Designing a nanobody against Peptidase C15

The nanobody covers a surface of Peptidase C15 from Cyanophyceae that is built mostly from loops and mixes acidic side chains with aromatic and aliphatic ones. Structures and outcomes alike are computed, not measured in an assay.

Target sequence: MPKTLLLTSFQTWMPHQRSNASDDLLLEIGQQNPSPSWHVLRQLPVDFELAPQKAIAHVTQLQPDVVVCCGMAESRSRLSVESRAITESEILHSTLDLQRLTAELNYTEISDDAGRFVCNALYYAMLKHLRSHQPQSHGLFVHVPILTDENRGAIVADFRVILQRLTA

Starting nanobody: QVQLVESGGGLVQAEGSLRLSCLVSGDDIDMYSLGWYRQAPGKQREFVARILLDGNIIYADSVRGRFTISKDNSKKTLYLQMGSLQPEDTAVYYCRLIGYSNYWGQGTQVTVSS

Modelled complex:
């Protein structure tokens, strides 16, 4: 039985940004024979409170097996699968086996620092929500580098493998 | 040590105006979402207005069209221009920085008389 995924992306938040790499990635996935079990919630607001509220509302309604939140990382060159989210007082870890999830992927790495901005805030809120209200569901955060003509194929290919592994 | 100090509250007659200020010390404000909240006697604190990180502004329905939120990053100050005030706007008004860390001011009293 294939698992149900919810995929999320962010909208842009600075005037110089033409698009958000996380949303660009979800568009690419949608164009390349996506699984019918992959649901999307695109273009979350870049806001510390509105993004978690909207994502959690959808997770509550859909009851997915895995929620994969994606955000842009302008300074990174690979997909980063985030192992944890941090507040000033608490660290919450992913409940997925990230080594197995990312095995043999050349354009993907595991990160232990989701940053101190909206991406980390969403990830923390999601992990906390799932632990308390949907403990059989897993949360994951994926940071997406800027997609270029040179890296797009490899990044999209790695992300599809991640999604397929999560769906199995 | 981030501190938020509100000012500009007071007693005003119905249909009057007030301008609240929130001076921030100890950090810059450009990487926070910035908000005004209020708490009337015997009620829970409620959202009034917020400037999002992308510059978009949201208002509670009860104040839309009457209140204007703004900021000045160089002065590290958040503002709330309140117009067409009604007795039901009477509350303690708090400014808030919303980010990795969250900070609240001490509040300033606004009292609207009929």

Residues are numbered sequentially along each chain, not by an antibody scheme. Every mutation is in the nanobody, and each mutant is compared with the working design, the best so far.

Problem 1. How would Leu53Ile + Tyr100Trp change the predicted interaction with the target?

Solution. It would strengthen it greatly, and both mutations enter the working design. In CDR2, Ile53 keeps leucine's contacts with target Val46 and Phe117 but loses Phe48 in this model. In CDR3, Trp100 gives up tyrosine's hydrogen bond to the target Thr87 backbone, still lies against Thr87, Glu88 and Arg116, and adds Ile86. The larger ring may cover this patch better, though neither mutation is tested alone.

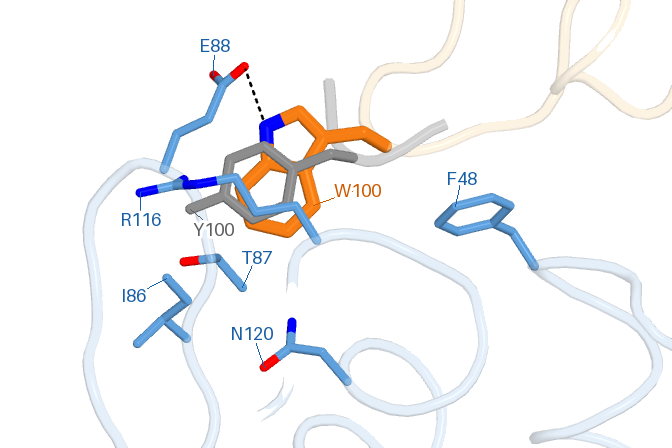
Tyr100Trp, with the old side chain gray, the new one orange, and target residues including Ile86, Thr87, Glu88 and Arg116 blue. Each close-up shows one of several predicted models, with close polar atoms joined by dashes; the text goes by what most predictions agree on, which may be fewer bonds.

Problem 2. Is the modelled interaction likely to be reinforced by Ile53Lys + Ile98Arg?

Solution. No, it is likely badly undermined. Ile53 rests on target Val46 and Phe117, and Ile98 in CDR3 on target Glu49, but the mutant cannot be placed reliably. A charge on the hydrophobic patch at 53 is a plausible cause, although Arg98 may contribute.

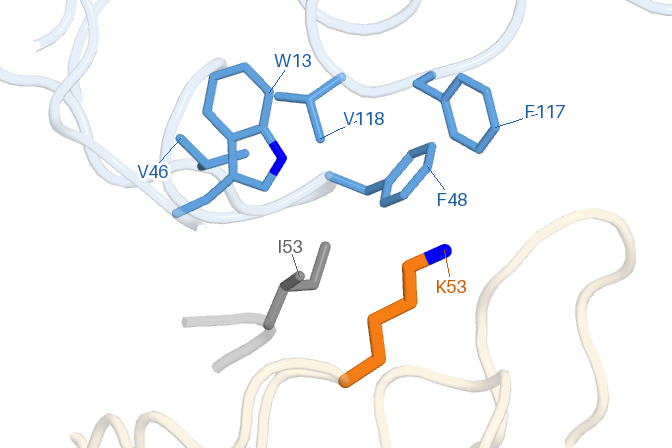
Ile53Lys near target Val46, Phe48 and Phe117.

Problem 3. Is predicted binding lower or higher after Ser33Asp + Trp100Tyr?

Solution. Much lower, with no dependable binding mode. Ser33 in CDR1 hydrogen-bonds to target Asp47, so an aspartate would likely bring two negative charges together. Restoring Tyr100 may also cost the contact with target Ile86.

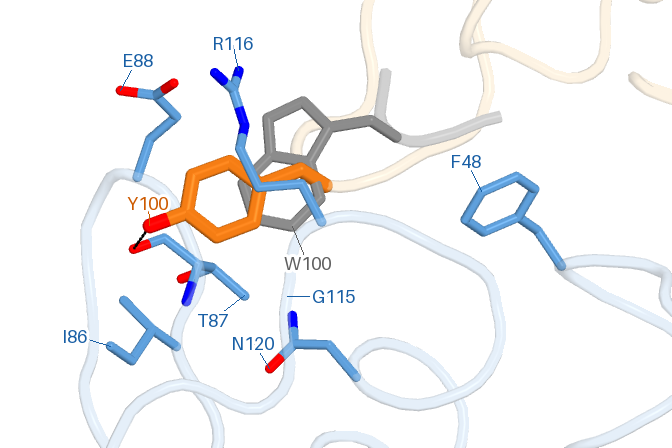
Trp100Tyr near target Ile86, Thr87, Glu88 and Arg116.

Problem 4. Can I order Asn56Gly + Gly99Ser without expecting to lose binding?

Solution. No, predicted binding drops sharply. Position 56 in CDR2 loses its faint contact with target Gln11, while Ser99, like glycine, only grazes target Phe48. The larger changes are nearby: Ile98 leaves target Glu49, and Trp100 trades target Ile86 and Glu88 for Phe48, Ala121 and Tyr124. Glycine may permit a CDR3 shape that serine disfavors.

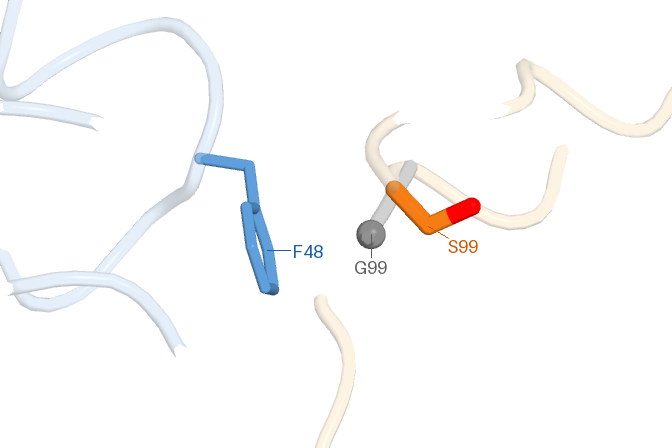
Gly99Ser beside target Phe48.

Problem 5. True or false: Ile58Leu would boost the nanobody's predicted affinity.

Solution. False; it stays about level, and Ile58 is kept. Either isomer at this CDR2 position just brushes target Leu50, so little seems to be at stake.

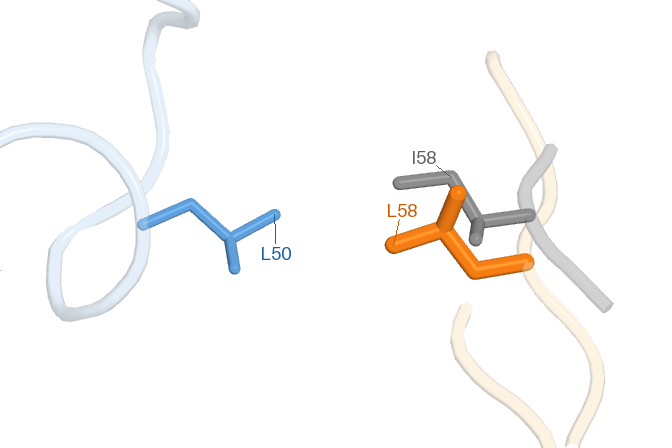
Ile58Leu beside target Leu50.

Problem 6. Up, down or flat: predicted binding after Asn56Pro + Gly99Ser?

Solution. Far down. The original residues only skim target Gln11 and Phe48, yet the mutant's position on the target becomes uncertain. Ser99 is shared with Problem 4, which casts suspicion on it, but losing Asn56 is shared too.

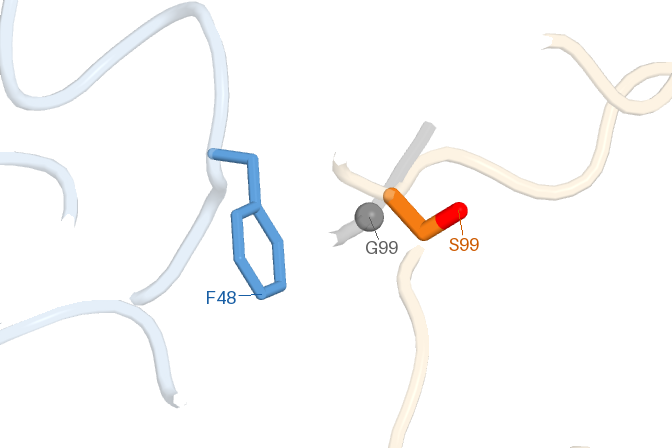
Gly99Ser next to target Phe48.

Problem 7. How would Arg96Lys + Asn102Thr change the computed interaction?

Solution. It would strengthen it, and both CDR3 mutations join the working design. Lys96 preserves arginine's salt bridge to target Glu49, and Thr102 touches that glutamate as lightly as asparagine does. These contacts do not explain the gain or show which mutation supplies it.

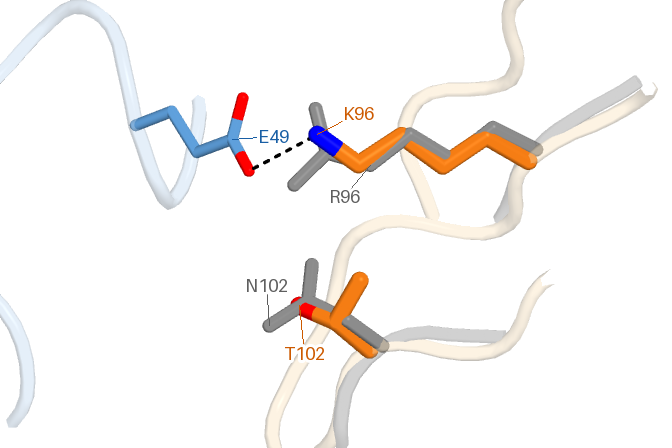
Arg96Lys + Asn102Thr around target Glu49.

Problem 8. Is the modelled interaction likely to be reinforced by Ile58Leu in this new background?

Solution. No, it is likely left as is. Contact with target Leu50 is again marginal for both side chains, and Ile58 stays.

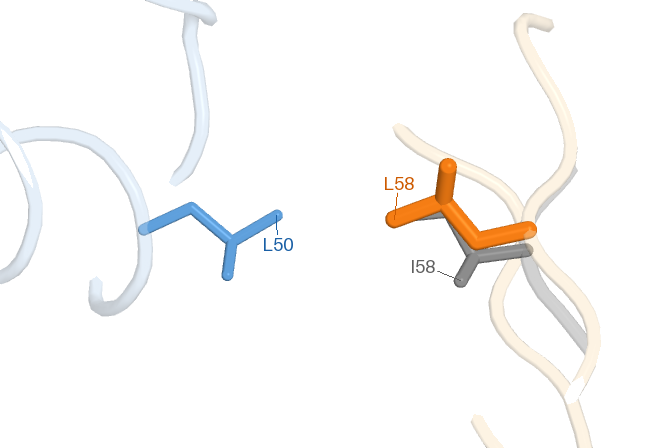
Ile58Leu next to target Leu50.

Problem 9. Is predicted binding lower or higher after Ile98Pro + Gly99Arg?

Solution. Far lower. Ile98 leans on target Glu49 and Gly99 sits at the edge of target Phe48, whereas the mutant finds no convincing placement. Proline restricts the backbone and arginine adds bulk where there was no side chain, so either could distort CDR3.

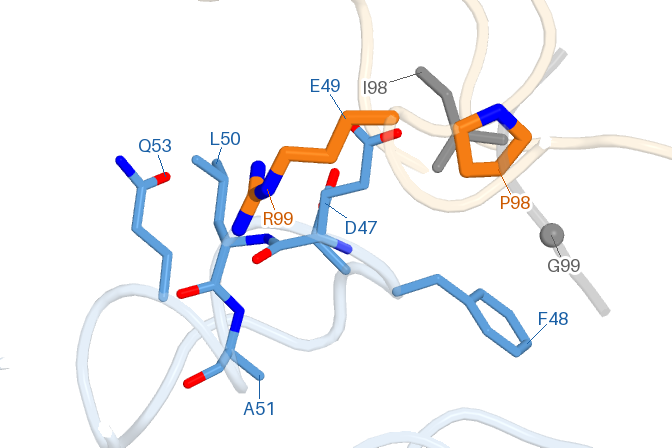
Ile98Pro + Gly99Arg laid onto the earlier design's pose, near target Phe48 and Glu49.

Problem 10. Can I order Ile53Val without expecting to lose binding?

Solution. No, modelled binding falls steeply. In the working design, Ile53 now contacts target Val46, Phe48 and Phe117. Valine keeps Phe117 and picks up Trp13 but loses the other two. Although only one methylene shorter, it appears too small to span the patch.

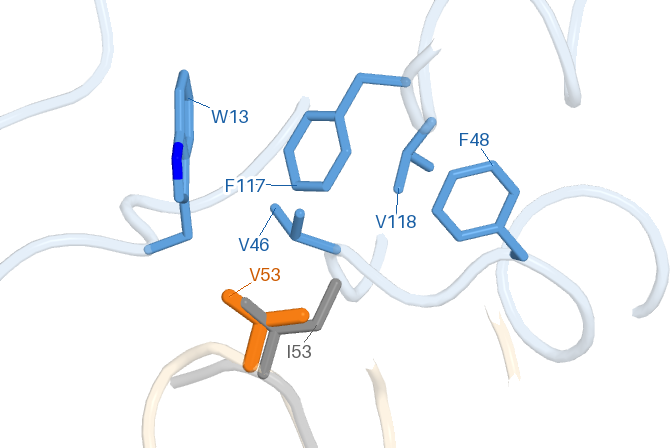
Ile53Val among target Trp13, Val46, Phe48 and Phe117.

Problem 11. True or false: Lys96Arg + Trp100Ile would boost predicted affinity.

Solution. False; it goes far down, and no trustworthy complex emerges. Arg96 bridges to target Glu49 in earlier designs, just as lysine does, so Ile100 is the likelier cause. It lacks the broad ring that tryptophan lays across target Ile86, Thr87, Glu88 and Arg116.

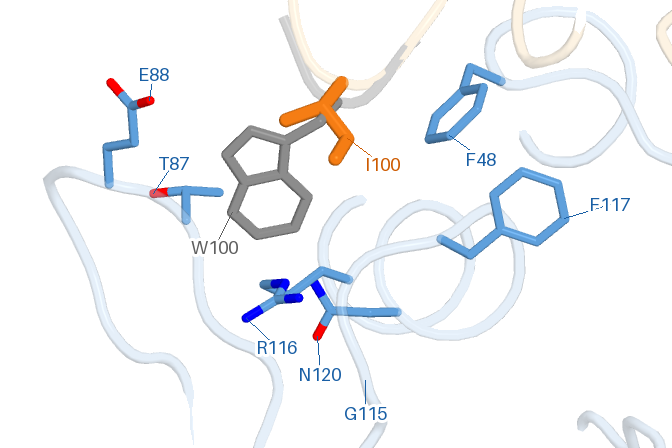
Trp100Ile near target Thr87, Glu88 and Arg116.

Problem 12. Up, down or flat: predicted binding after Ile98Phe + Gly99Ser?

Solution. Sharply down, with the docking left unresolved. Phenylalanine may be too bulky where isoleucine meets target Glu49, but Ser99, replacing the glycine by target Phe48, again prevents a clean reading.

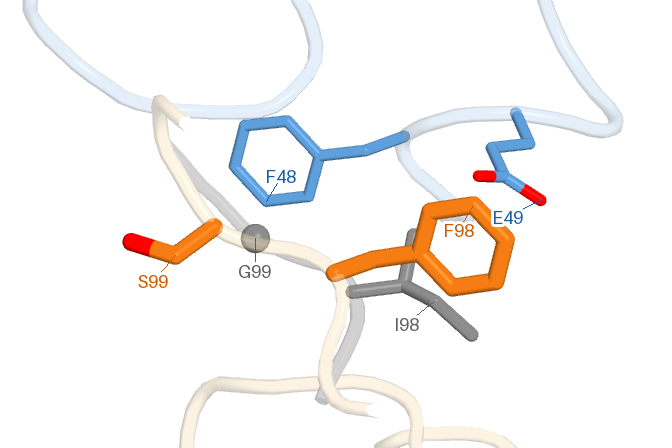
Ile98Phe + Gly99Ser laid onto the earlier design's pose, beside target Phe48 and Glu49.

Problem 13. How would Ile98Tyr + Ser101Ile change the predicted interaction?

Solution. It would weaken it greatly, leaving no reliable pose. Isoleucine cannot make the side-chain hydrogen bond that Ser101 in CDR3 gives target Glu88, and Tyr98 may crowd target Glu49. Either could account for the loss.

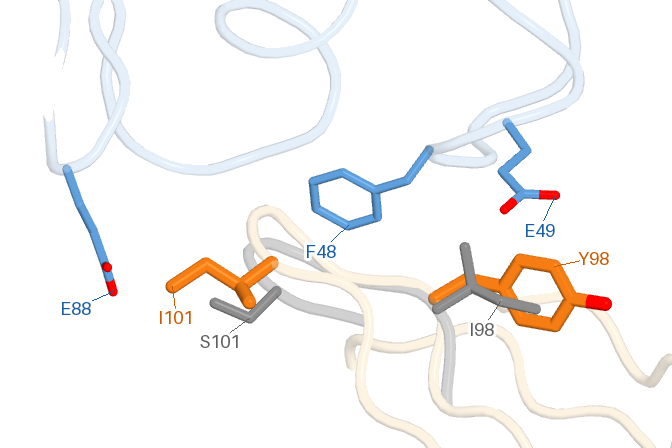
Ile98Tyr + Ser101Ile with target Phe48, Glu49 and Glu88.

Problem 14. Is the modelled interaction likely to be reinforced by Ile53Gly?

Solution. No, it is likely severely undermined. Glycine removes the side chain that covers target Val46, Phe48 and Phe117, and the nanobody no longer docks convincingly. As with valine, this suggests that the patch needs enough hydrophobic bulk.

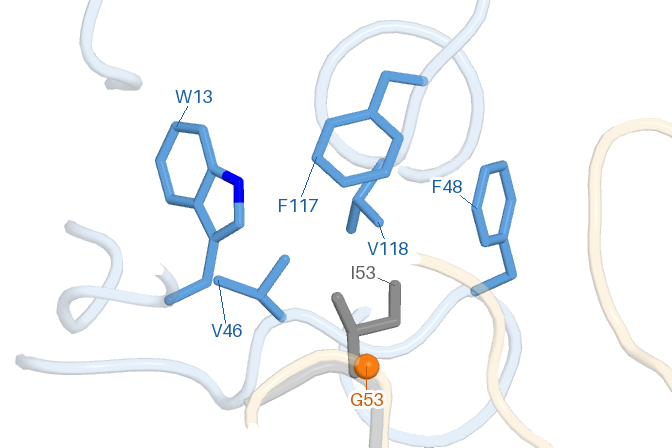
Ile53Gly laid onto the earlier design's pose, near target Val46, Phe48 and Phe117.

Problem 15. Is predicted binding lower or higher after Asp54Ser?

Solution. Higher, and Ser54 enters the working design. Asp54 in CDR2 hydrogen-bonds to target Gln11 and lies against target Trp13; serine retains only the Trp13 contact. Shedding a negative charge next to an aromatic ring, on an already acidic surface, may be worth more than the lost bond.

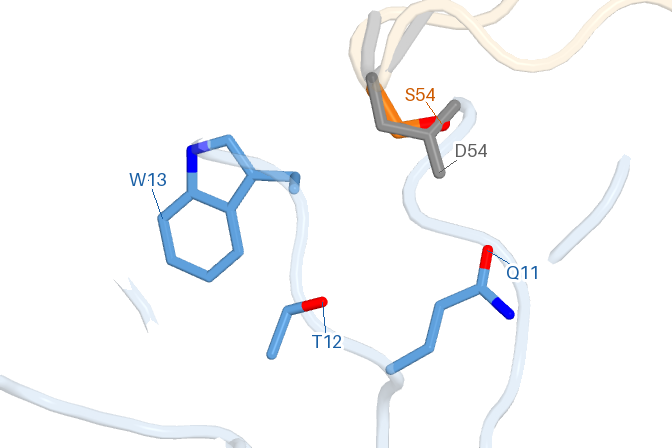
Asp54Ser near target Gln11, Thr12 and Trp13.

Problem 16. Can I order Arg50Thr without expecting to lose binding?

Solution. No, predicted binding drops heavily. Arg50 in CDR2 forms salt bridges with target Asp47 and Glu49 and rests against target Leu50. Short, neutral threonine makes no lasting contact. The nanobody's Leu52 gains a contact with Leu50, but that apparently cannot replace the charge pairing.

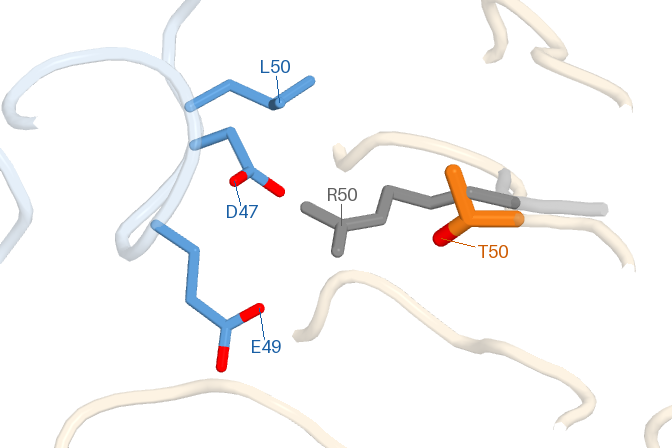
Arg50Thr facing target Asp47, Glu49 and Leu50.

The best design overall carries Leu53Ile + Asp54Ser + Arg96Lys + Tyr100Trp + Asn102Thr. It is predicted to bind far better than the start, with a confidently modelled interface.

Final nanobody: QVQLVESGGGLVQAEGSLRLSCLVSGDDIDMYSLGWYRQAPGKQREFVARILISGNIIYADSVRGRFTISKDNSKKTLYLQMGSLQPEDTAVYYCKLIGWSTYWGQGTQVTVSS

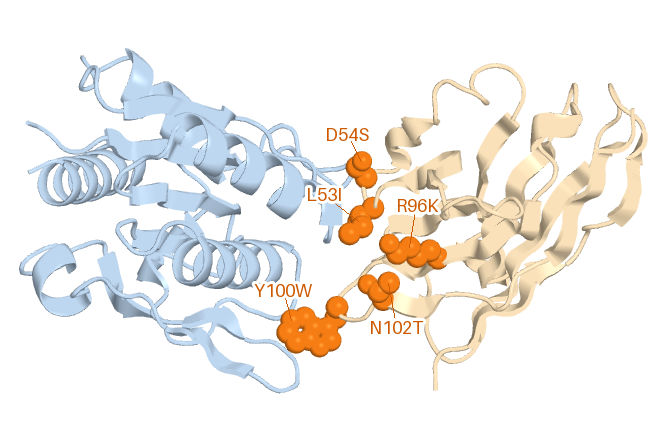
The whole final complex, with the target pale blue, the nanobody pale orange and side chains that differ from the start as orange spheres.

Against target Asp47 and Glu49, the predictions favor positive charge and hydrogen-bond donors: Arg50 bridging both, Lys96 paired with Glu49, and Ser33 bonded to Asp47. Around target Phe117, which Met31 also touches, they favor a hydrophobic side chain of isoleucine's size at 53. Beside target Trp13, they prefer small, neutral Ser54 to aspartate. The patch of target Ile86, Thr87, Glu88 and Arg116 appears to suit a broad aromatic, Trp100, with Ser101 bonding to Glu88. Position 58 accepts isoleucine or leucine.

The clearest things to avoid, by these predictions, are shrinking Ile53 and giving up the long, charged Arg50. Evidence from paired mutations is less certain, but it argues against an acid at 33, a charge at 53, isoleucine at 100 or 101, and replacing Asn56, Ile98 or Gly99.